User: The target is the DUF2384 domain-containing protein from Undibacterium.
Target sequence: MLIKEKSSTAAARASKPVGASKLRSAVKNPTPRLKAVGGRSGTLDPRMFANIVEHGPRGFDAVQLIREGFPAKILKSVSGFFGETEARILSIVRVPATTASRLEKAAAKIDSAATERVYRMGAVTRMAIEIFEDKEHAIAWMRQPNLALGNAMPLELMDTEPGAVSVRQILNAIATGGVA
Starting binder: SERQRRAAARLWPRLVRFLGANLRVLAELEEKARRSGEPFTPEERARYEKAQKNVVIALDHQRKLIEAALA

Predicted complex (target, then binder):
């Protein structure tokens, strides 16, 4: 019960991670959002949040996913992805620790508001990765106080839509060279 | 890491151009105001403040890239 694809690991040794490139296949492993989020089973993909960042639906296509809600255990995945404490993540998504624990034990989902906050974290981070062309740099940037945000961390501003818009505006300015 | 260096090498010139473009906006508006003796119009003030924020954005990011390179 390795969380990994345990699949055919025996073959894995013999072959390169062909098509396994980051879920790659030119298609980067087109993980259906529901399957990738662990909707397929009690077996959780340990990279659940990373899959949302890399392959999650964009824009309008995310509406149904947000309304359905993410499994509560995604919160631990978010914590691991950013290297932040669970307490910090819970504060941003506004889920009390006792609620998160109860929902996780019940294999239940967080509500749509919390799901949207998690989705925003993923979508904005994806934008940063695309612009900086480096995942590690983007994650660090999301966690560092930013002078243009009054020394707030971009990550902590994902709790509201205006906060997320402000962060996206900074990223867009960097991407376009500020020439508007 | 090498990936980090490569990404920084691609990003740094963009930040330099971004910074330079906004510094030119500041200089242009300041020179215009100096020659005319008139205060900024509301549009000029908004453009000036946006350029100021963009300069902060560029410098903050450049500093972070330098700090990461020295770590």
């Amino acid at each position: 019960m390795l969380i990994k694809e345990k699949s055919s690991t025996a073959a894995a040794r013999a072959s390169k991670p062909v098509g396994a490139s980051k879920l790659r296949s030119a298609v980067k492993n087109p993980t259906p959002r529901l399957k990738a989020v662990g909707g397929r089973s009690g077996t959780l993909d340990p990279r659940m949040f990373a899959n949302i960042v890399e392959h999650g639906p964009r824009g309008f296509d995310a509406v149904q996913l947000i309304r359905e809600g993410f499994p509560a255990k995604i919160l631990k995945s978010v914590s691991g992805f950013f290297g932040e404490t669970e307490a910090r993540i819970l504060s941003i998504v506004r889920v009390p620790a006792t609620t998160a624990s109860r929902l996780e034990k019940a294999a239940a989902k967080i509500d749509s508001a919390a799901t949207e906050r998690v989705y925003r974290m993923g979508a904005v981070t994806r934008m940063a990765i695309e612009i900086f062309e480096d995942k590690e740099h983007a994650i660090a940037w999301m966690r560092q106080p930013n002078l243009a945000l009054g020394n707030a961390m971009p990550l902590e501003l994902m709790d509201t839509e205006p906060g997320a818009v402000s962060v996206r505006q900074i990223l867009n300015a960097i991407a376009t060279g500020g020439v508007a | 890491s090498e990936r980090q260096r490569r990404a920084a090498a691609r990003l740094w010139p963009r930040l330099v151009r971004f910074l330079g473009a906004n510094l030119r906006v500041l200089a242009e508006l300041e020179e215009k105001a100096r020659r005319s003796g008139e205060p900024f119009t509301p549009e000029e003030r908004a453009r000036y403040e946006k350029a100021q924020k963009n300069v902060v954005i560029a410098l903050d990011h450049q500093r972070k890239l330098i700090e990461a390179a020295l770590a």

Reply: Every structure here, and every gain, loss or tie in binding, is a computational estimate rather than a measurement.

User: The binder's F18, on its first helix, rests against target A173, I174, G177 and G178. If the starting baseline acquires F18Y, which way does predicted binding move?

Reply: Sharply downward, with no reliable bound arrangement. Tyrosine adds only a hydroxyl, which suggests this snug patch lacks room or a partner for a polar tip.

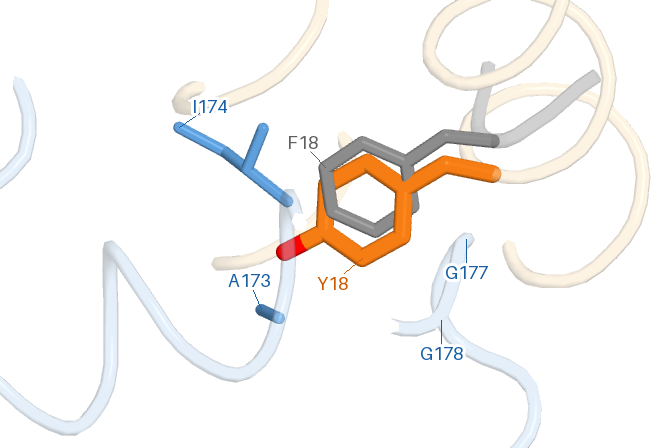
F18Y beside target A173, I174, G177 and G178, with the old side chain gray, the new one orange and target residues blue. The close-ups each come from a single predicted structure, whose polar contacts are dashed; the discussion ignores those that don't recur across predictions.

User: K64, on the second helix, touches target Q144 and hydrogen-bonds to the P145 backbone. Would you call K64F a stronger or weaker binder?

Reply: Neither; it is predicted to be comparable, so K64 stays. The ring lies against target H137, A140, W141 and Q144, and that broader packing may offset the lost hydrogen bond.

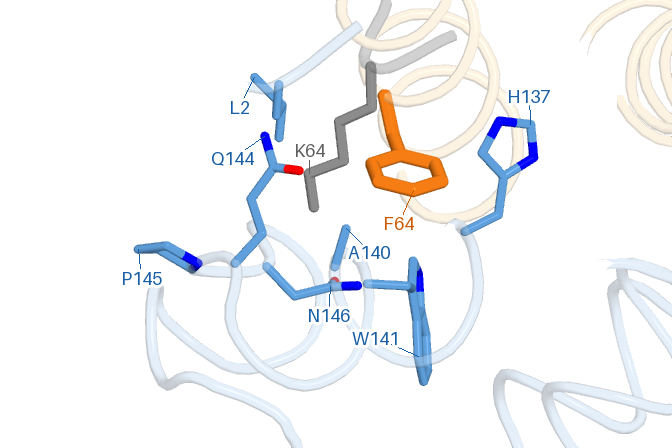
K64F with target H137, A140, W141, Q144 and P145.

User: A21, in the first helix, only grazes target V179. Is A21Y expected to enhance or reduce affinity?

Reply: It is expected to do neither, and is not kept. Tyrosine settles against V179, but covering this peripheral residue apparently adds little.

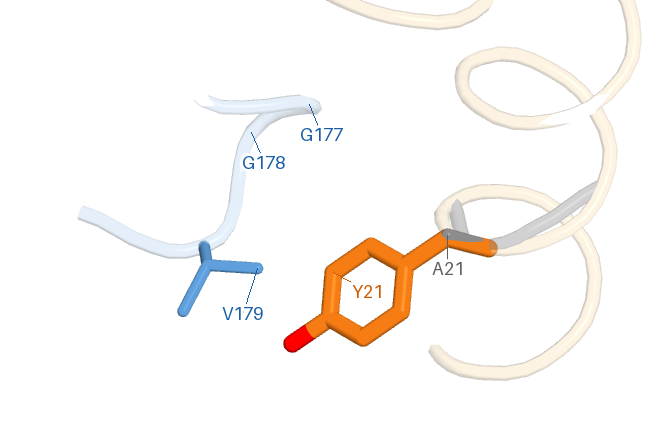
A21Y near target G177, G178 and V179, with the old binder laid onto the new pose.

User: Back to K64 and its contacts with target Q144 and P145. Does K64L improve binding?

Reply: No, predicted binding is much worse, and the binder's placement becomes uncertain. Leucine perhaps offers neither lysine's hydrogen bond nor phenylalanine's broad, flat face.

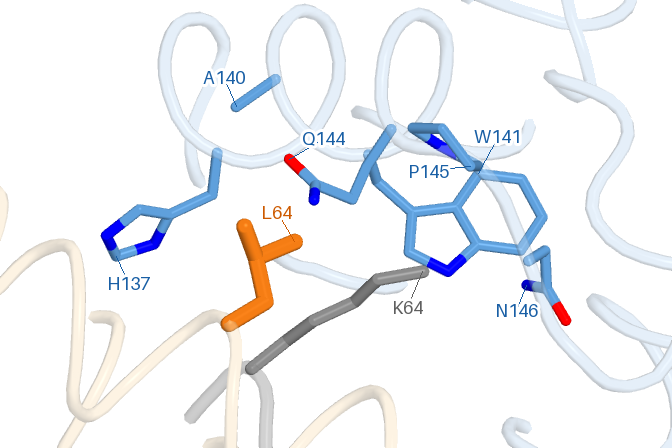
K64L with target H137, W141, Q144 and P145.

User: R63, in the second helix, just brushes target L147. Does R63A outperform the baseline?

Reply: No, they perform alike in the predictions, so R63 stays. Alanine makes no lasting contact, while binder D60 picks up target N146 and the L147 backbone. The arginine seems dispensable.

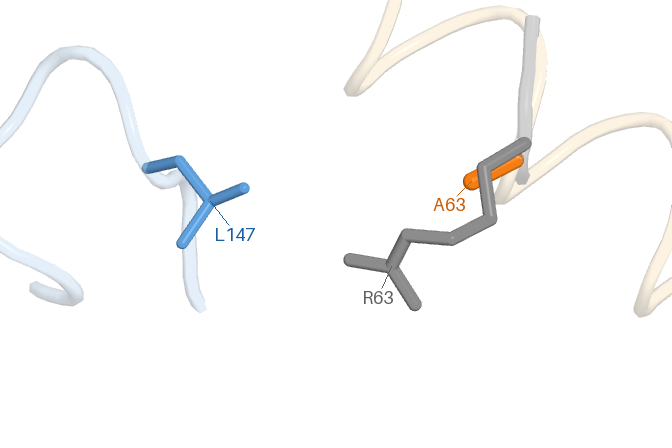
R63A beside target L147.

User: What's the binding outcome of F18W, where phenylalanine covers target A173, I174, G177 and G178?

Reply: A large predicted reduction, with no convincing complex. Like tyrosine, tryptophan is bigger and carries a polar group. A surface formed partly by glycine backbone probably suits the plain ring best.

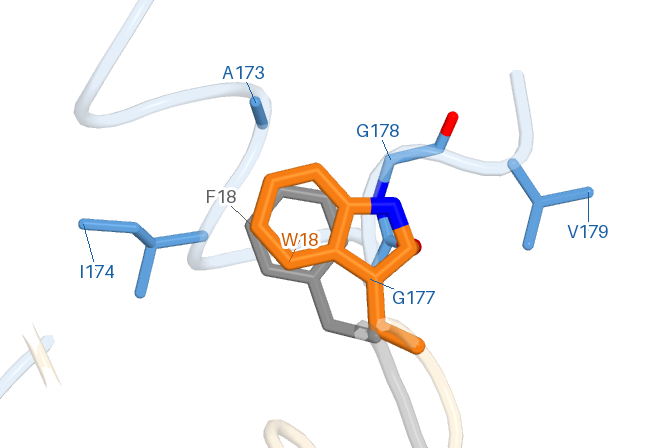
F18W with target A173, I174, G177, G178 and V179.

User: I57, on the second helix, nestles against target A148, I170 and I174. Which direction would binding move with I57V?

Reply: Steeply downward, most likely; the model finds no dependable docking. Valine is just one carbon smaller, so this hydrophobic site may need filling completely.

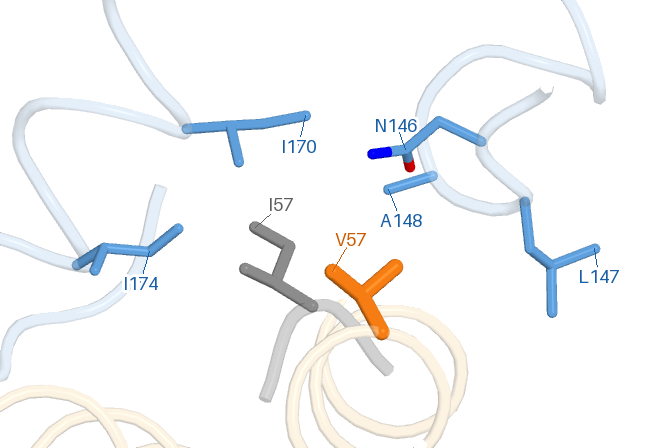
I57V among target A148, I170 and I174.

User: K50, in the same helix, has only glancing contact with target A180. Would K50W bind more strongly or weakly?

Reply: Far more weakly, by prediction, with no settled binding mode. So slight an original contact doesn't explain that, though a bulky ring may crowd the target's C-terminal end.

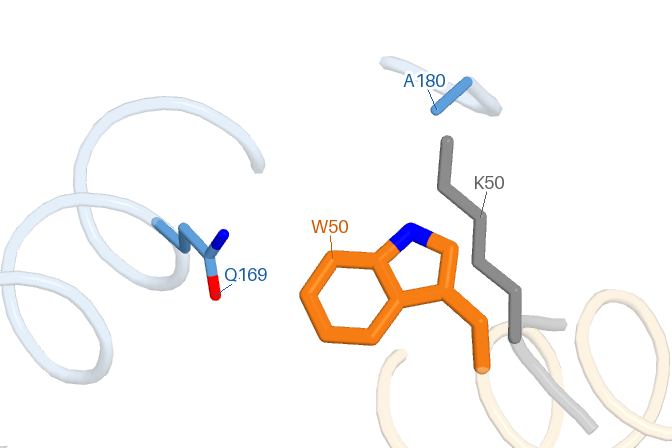
K50W near target Q169 and A180.

User: Is K64Q, replacing the lysine that reaches target Q144 and P145, expected to enhance or reduce affinity?

Reply: It is expected to reduce it, though less than leucine. Glutamine still touches Q144 but misses the P145 backbone, and binder H61 loses its hydrogen bond to target W141. Unlike phenylalanine, it seems to bring no compensating packing.

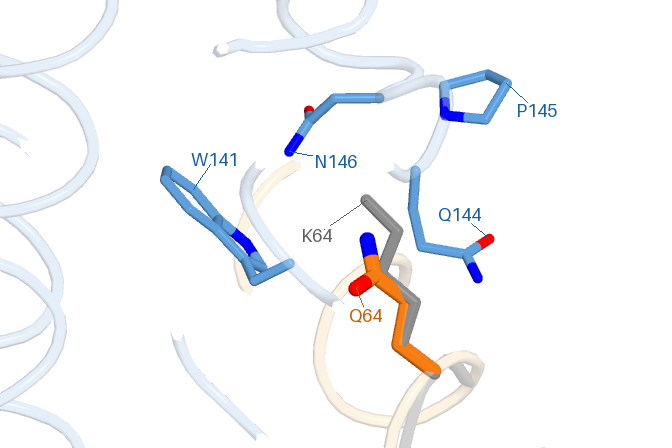
K64Q near target W141, Q144 and P145, with the old binder laid onto the new pose.

User: L65, on the second helix, sits at the fringe of target H137. Does L65F improve binding?

Reply: No, predicted binding falls heavily, and no trustworthy complex emerges. The contacts give no clear cause, but the ring may not fit beside H137. The starting design remains the baseline.

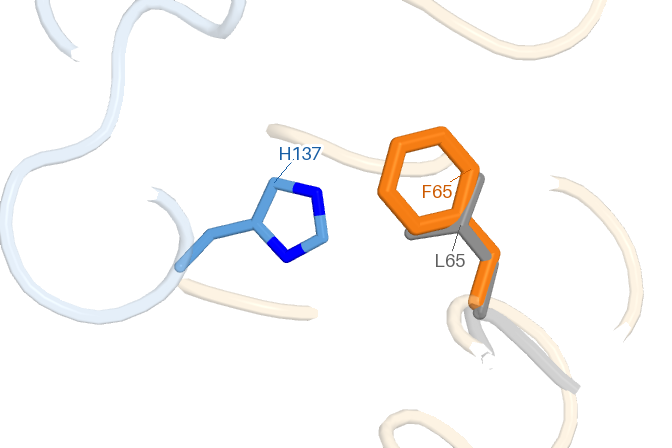
L65F near target H137, with the variant laid onto the earlier pose.

User: A7, early in the first helix, leans on target D134. Does A7V outperform the baseline?

Reply: Yes, it is predicted to, and becomes the new baseline. Valine keeps D134 and also reaches target H137. Binder R10 gains hydrogen bonds to the target's F132 and E133 backbone and R3 packs against E136, although H61 loses its bond to W141. The extra bulk probably fills a small gap and seats the helix better.

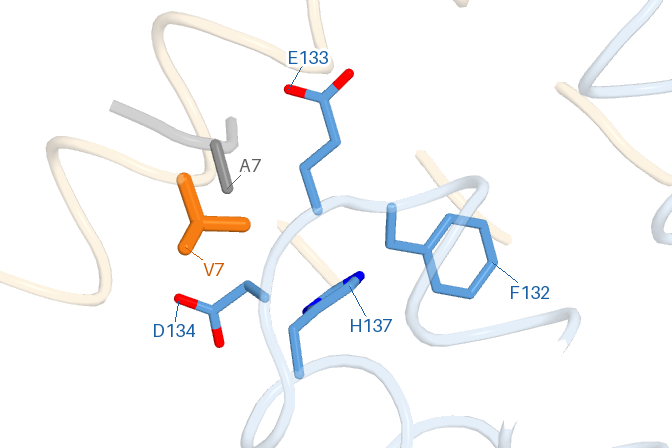
A7V with target F132, E133, D134 and H137.

User: With V7 in place, what's the outcome of L65F, replacing the leucine that skims target H137?

Reply: Again a large predicted reduction, without a reliable placement. Whatever disfavors the ring here, V7 does not relieve it.

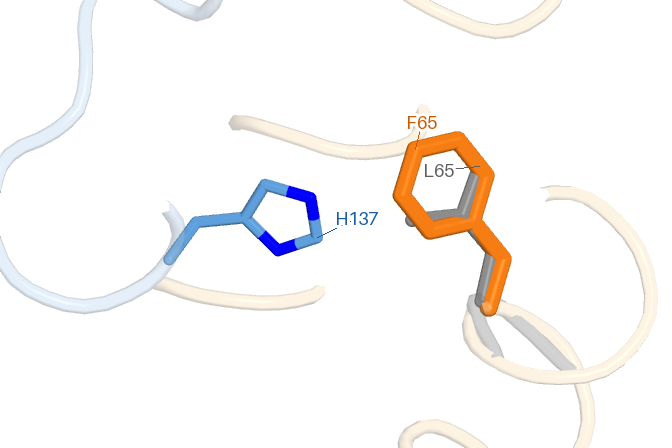
L65F in the V7 binder near target H137, with the variant laid onto the earlier pose.

User: V7 contacts target D134 and H137. If the baseline acquires V7P, where does binding go?

Reply: Far downward, most likely, with no credible docked structure. Unlike alanine and valine, proline cannot donate a backbone hydrogen bond, and it probably distorts the helix carrying R3 and R10. V7 stays.

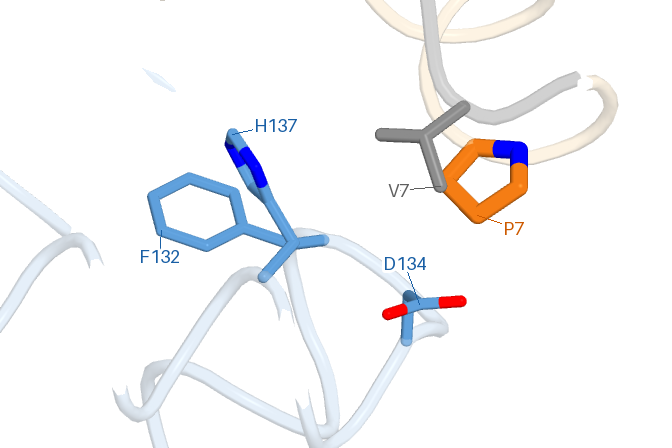
V7P near target F132, D134 and H137, with the variant laid onto the earlier pose.

User: H61, on the second helix, packs against target F132, H137 and W141 and hydrogen-bonds to H137. Would you call H61E stronger or weaker?

Reply: Stronger, according to the prediction, so E61 joins V7 in the baseline. Glutamate gives up F132 and H137 but hydrogen-bonds to W141 and packs against W141 and I174. Binder R14 and N22 gain bonds to the target's I174 and G177 backbone, while V56 loses touch with A148. The carboxylate is plausibly a better acceptor for tryptophan's ring NH.

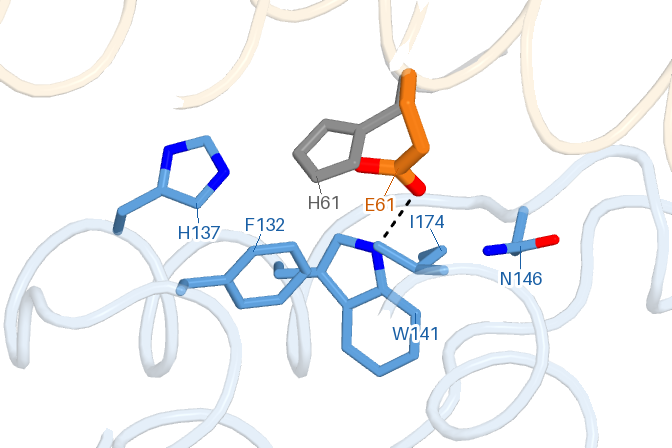
H61E with target F132, H137, W141 and I174.

User: Q4, near the binder's N-terminus, has no consistent target contact. Is Q4R expected to enhance or reduce affinity?

Reply: It is expected to do neither, so Q4 stays. Arginine finds no steady partner either, presumably because this position faces solvent.

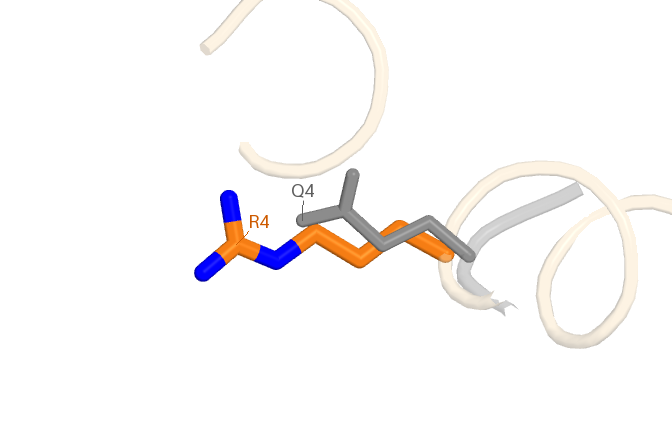
Q4R, with no target residue close enough to be drawn.

User: Which design is best overall?

Reply: A7V/H61E, which has a confidently modelled interface and is predicted to bind far better than the start.
Final binder: SERQRRVAARLWPRLVRFLGANLRVLAELEEKARRSGEPFTPEERARYEKAQKNVVIALDEQRKLIEAALA

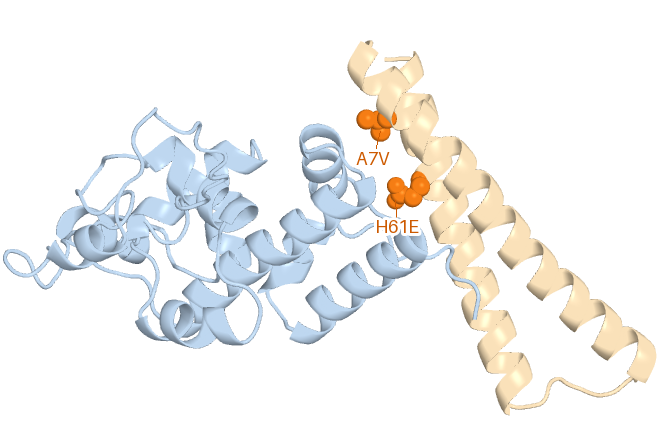
The final complex, with the target pale blue, the binder pale orange and the A7V/H61E side chains as orange spheres.

User: What does this target want from a binder?

Reply: The predictions favor closely fitted hydrophobic side chains around target I174: phenylalanine at binder position 18 and isoleucine at 57. They also favor valine at 7, against target D134 and H137, and glutamate at 61, accepting a hydrogen bond from target W141. At 64, beside target Q144, lysine and phenylalanine do about equally well.

Other modelled contacts go untested by edits. Binder R3 and R10 form salt bridges with the target's acidic E133, D134 and E136, while L11 and V56 pack against target F132 and L147 respectively. Binder R14, N22, N54 and D60 hydrogen-bond to target backbone.

The predictions argue against tyrosine or tryptophan at 18, valine at 57, proline at 7, leucine or glutamine at 64, tryptophan at 50 and phenylalanine at 65. The edits tried at 4, 21 and 63 make little predicted difference.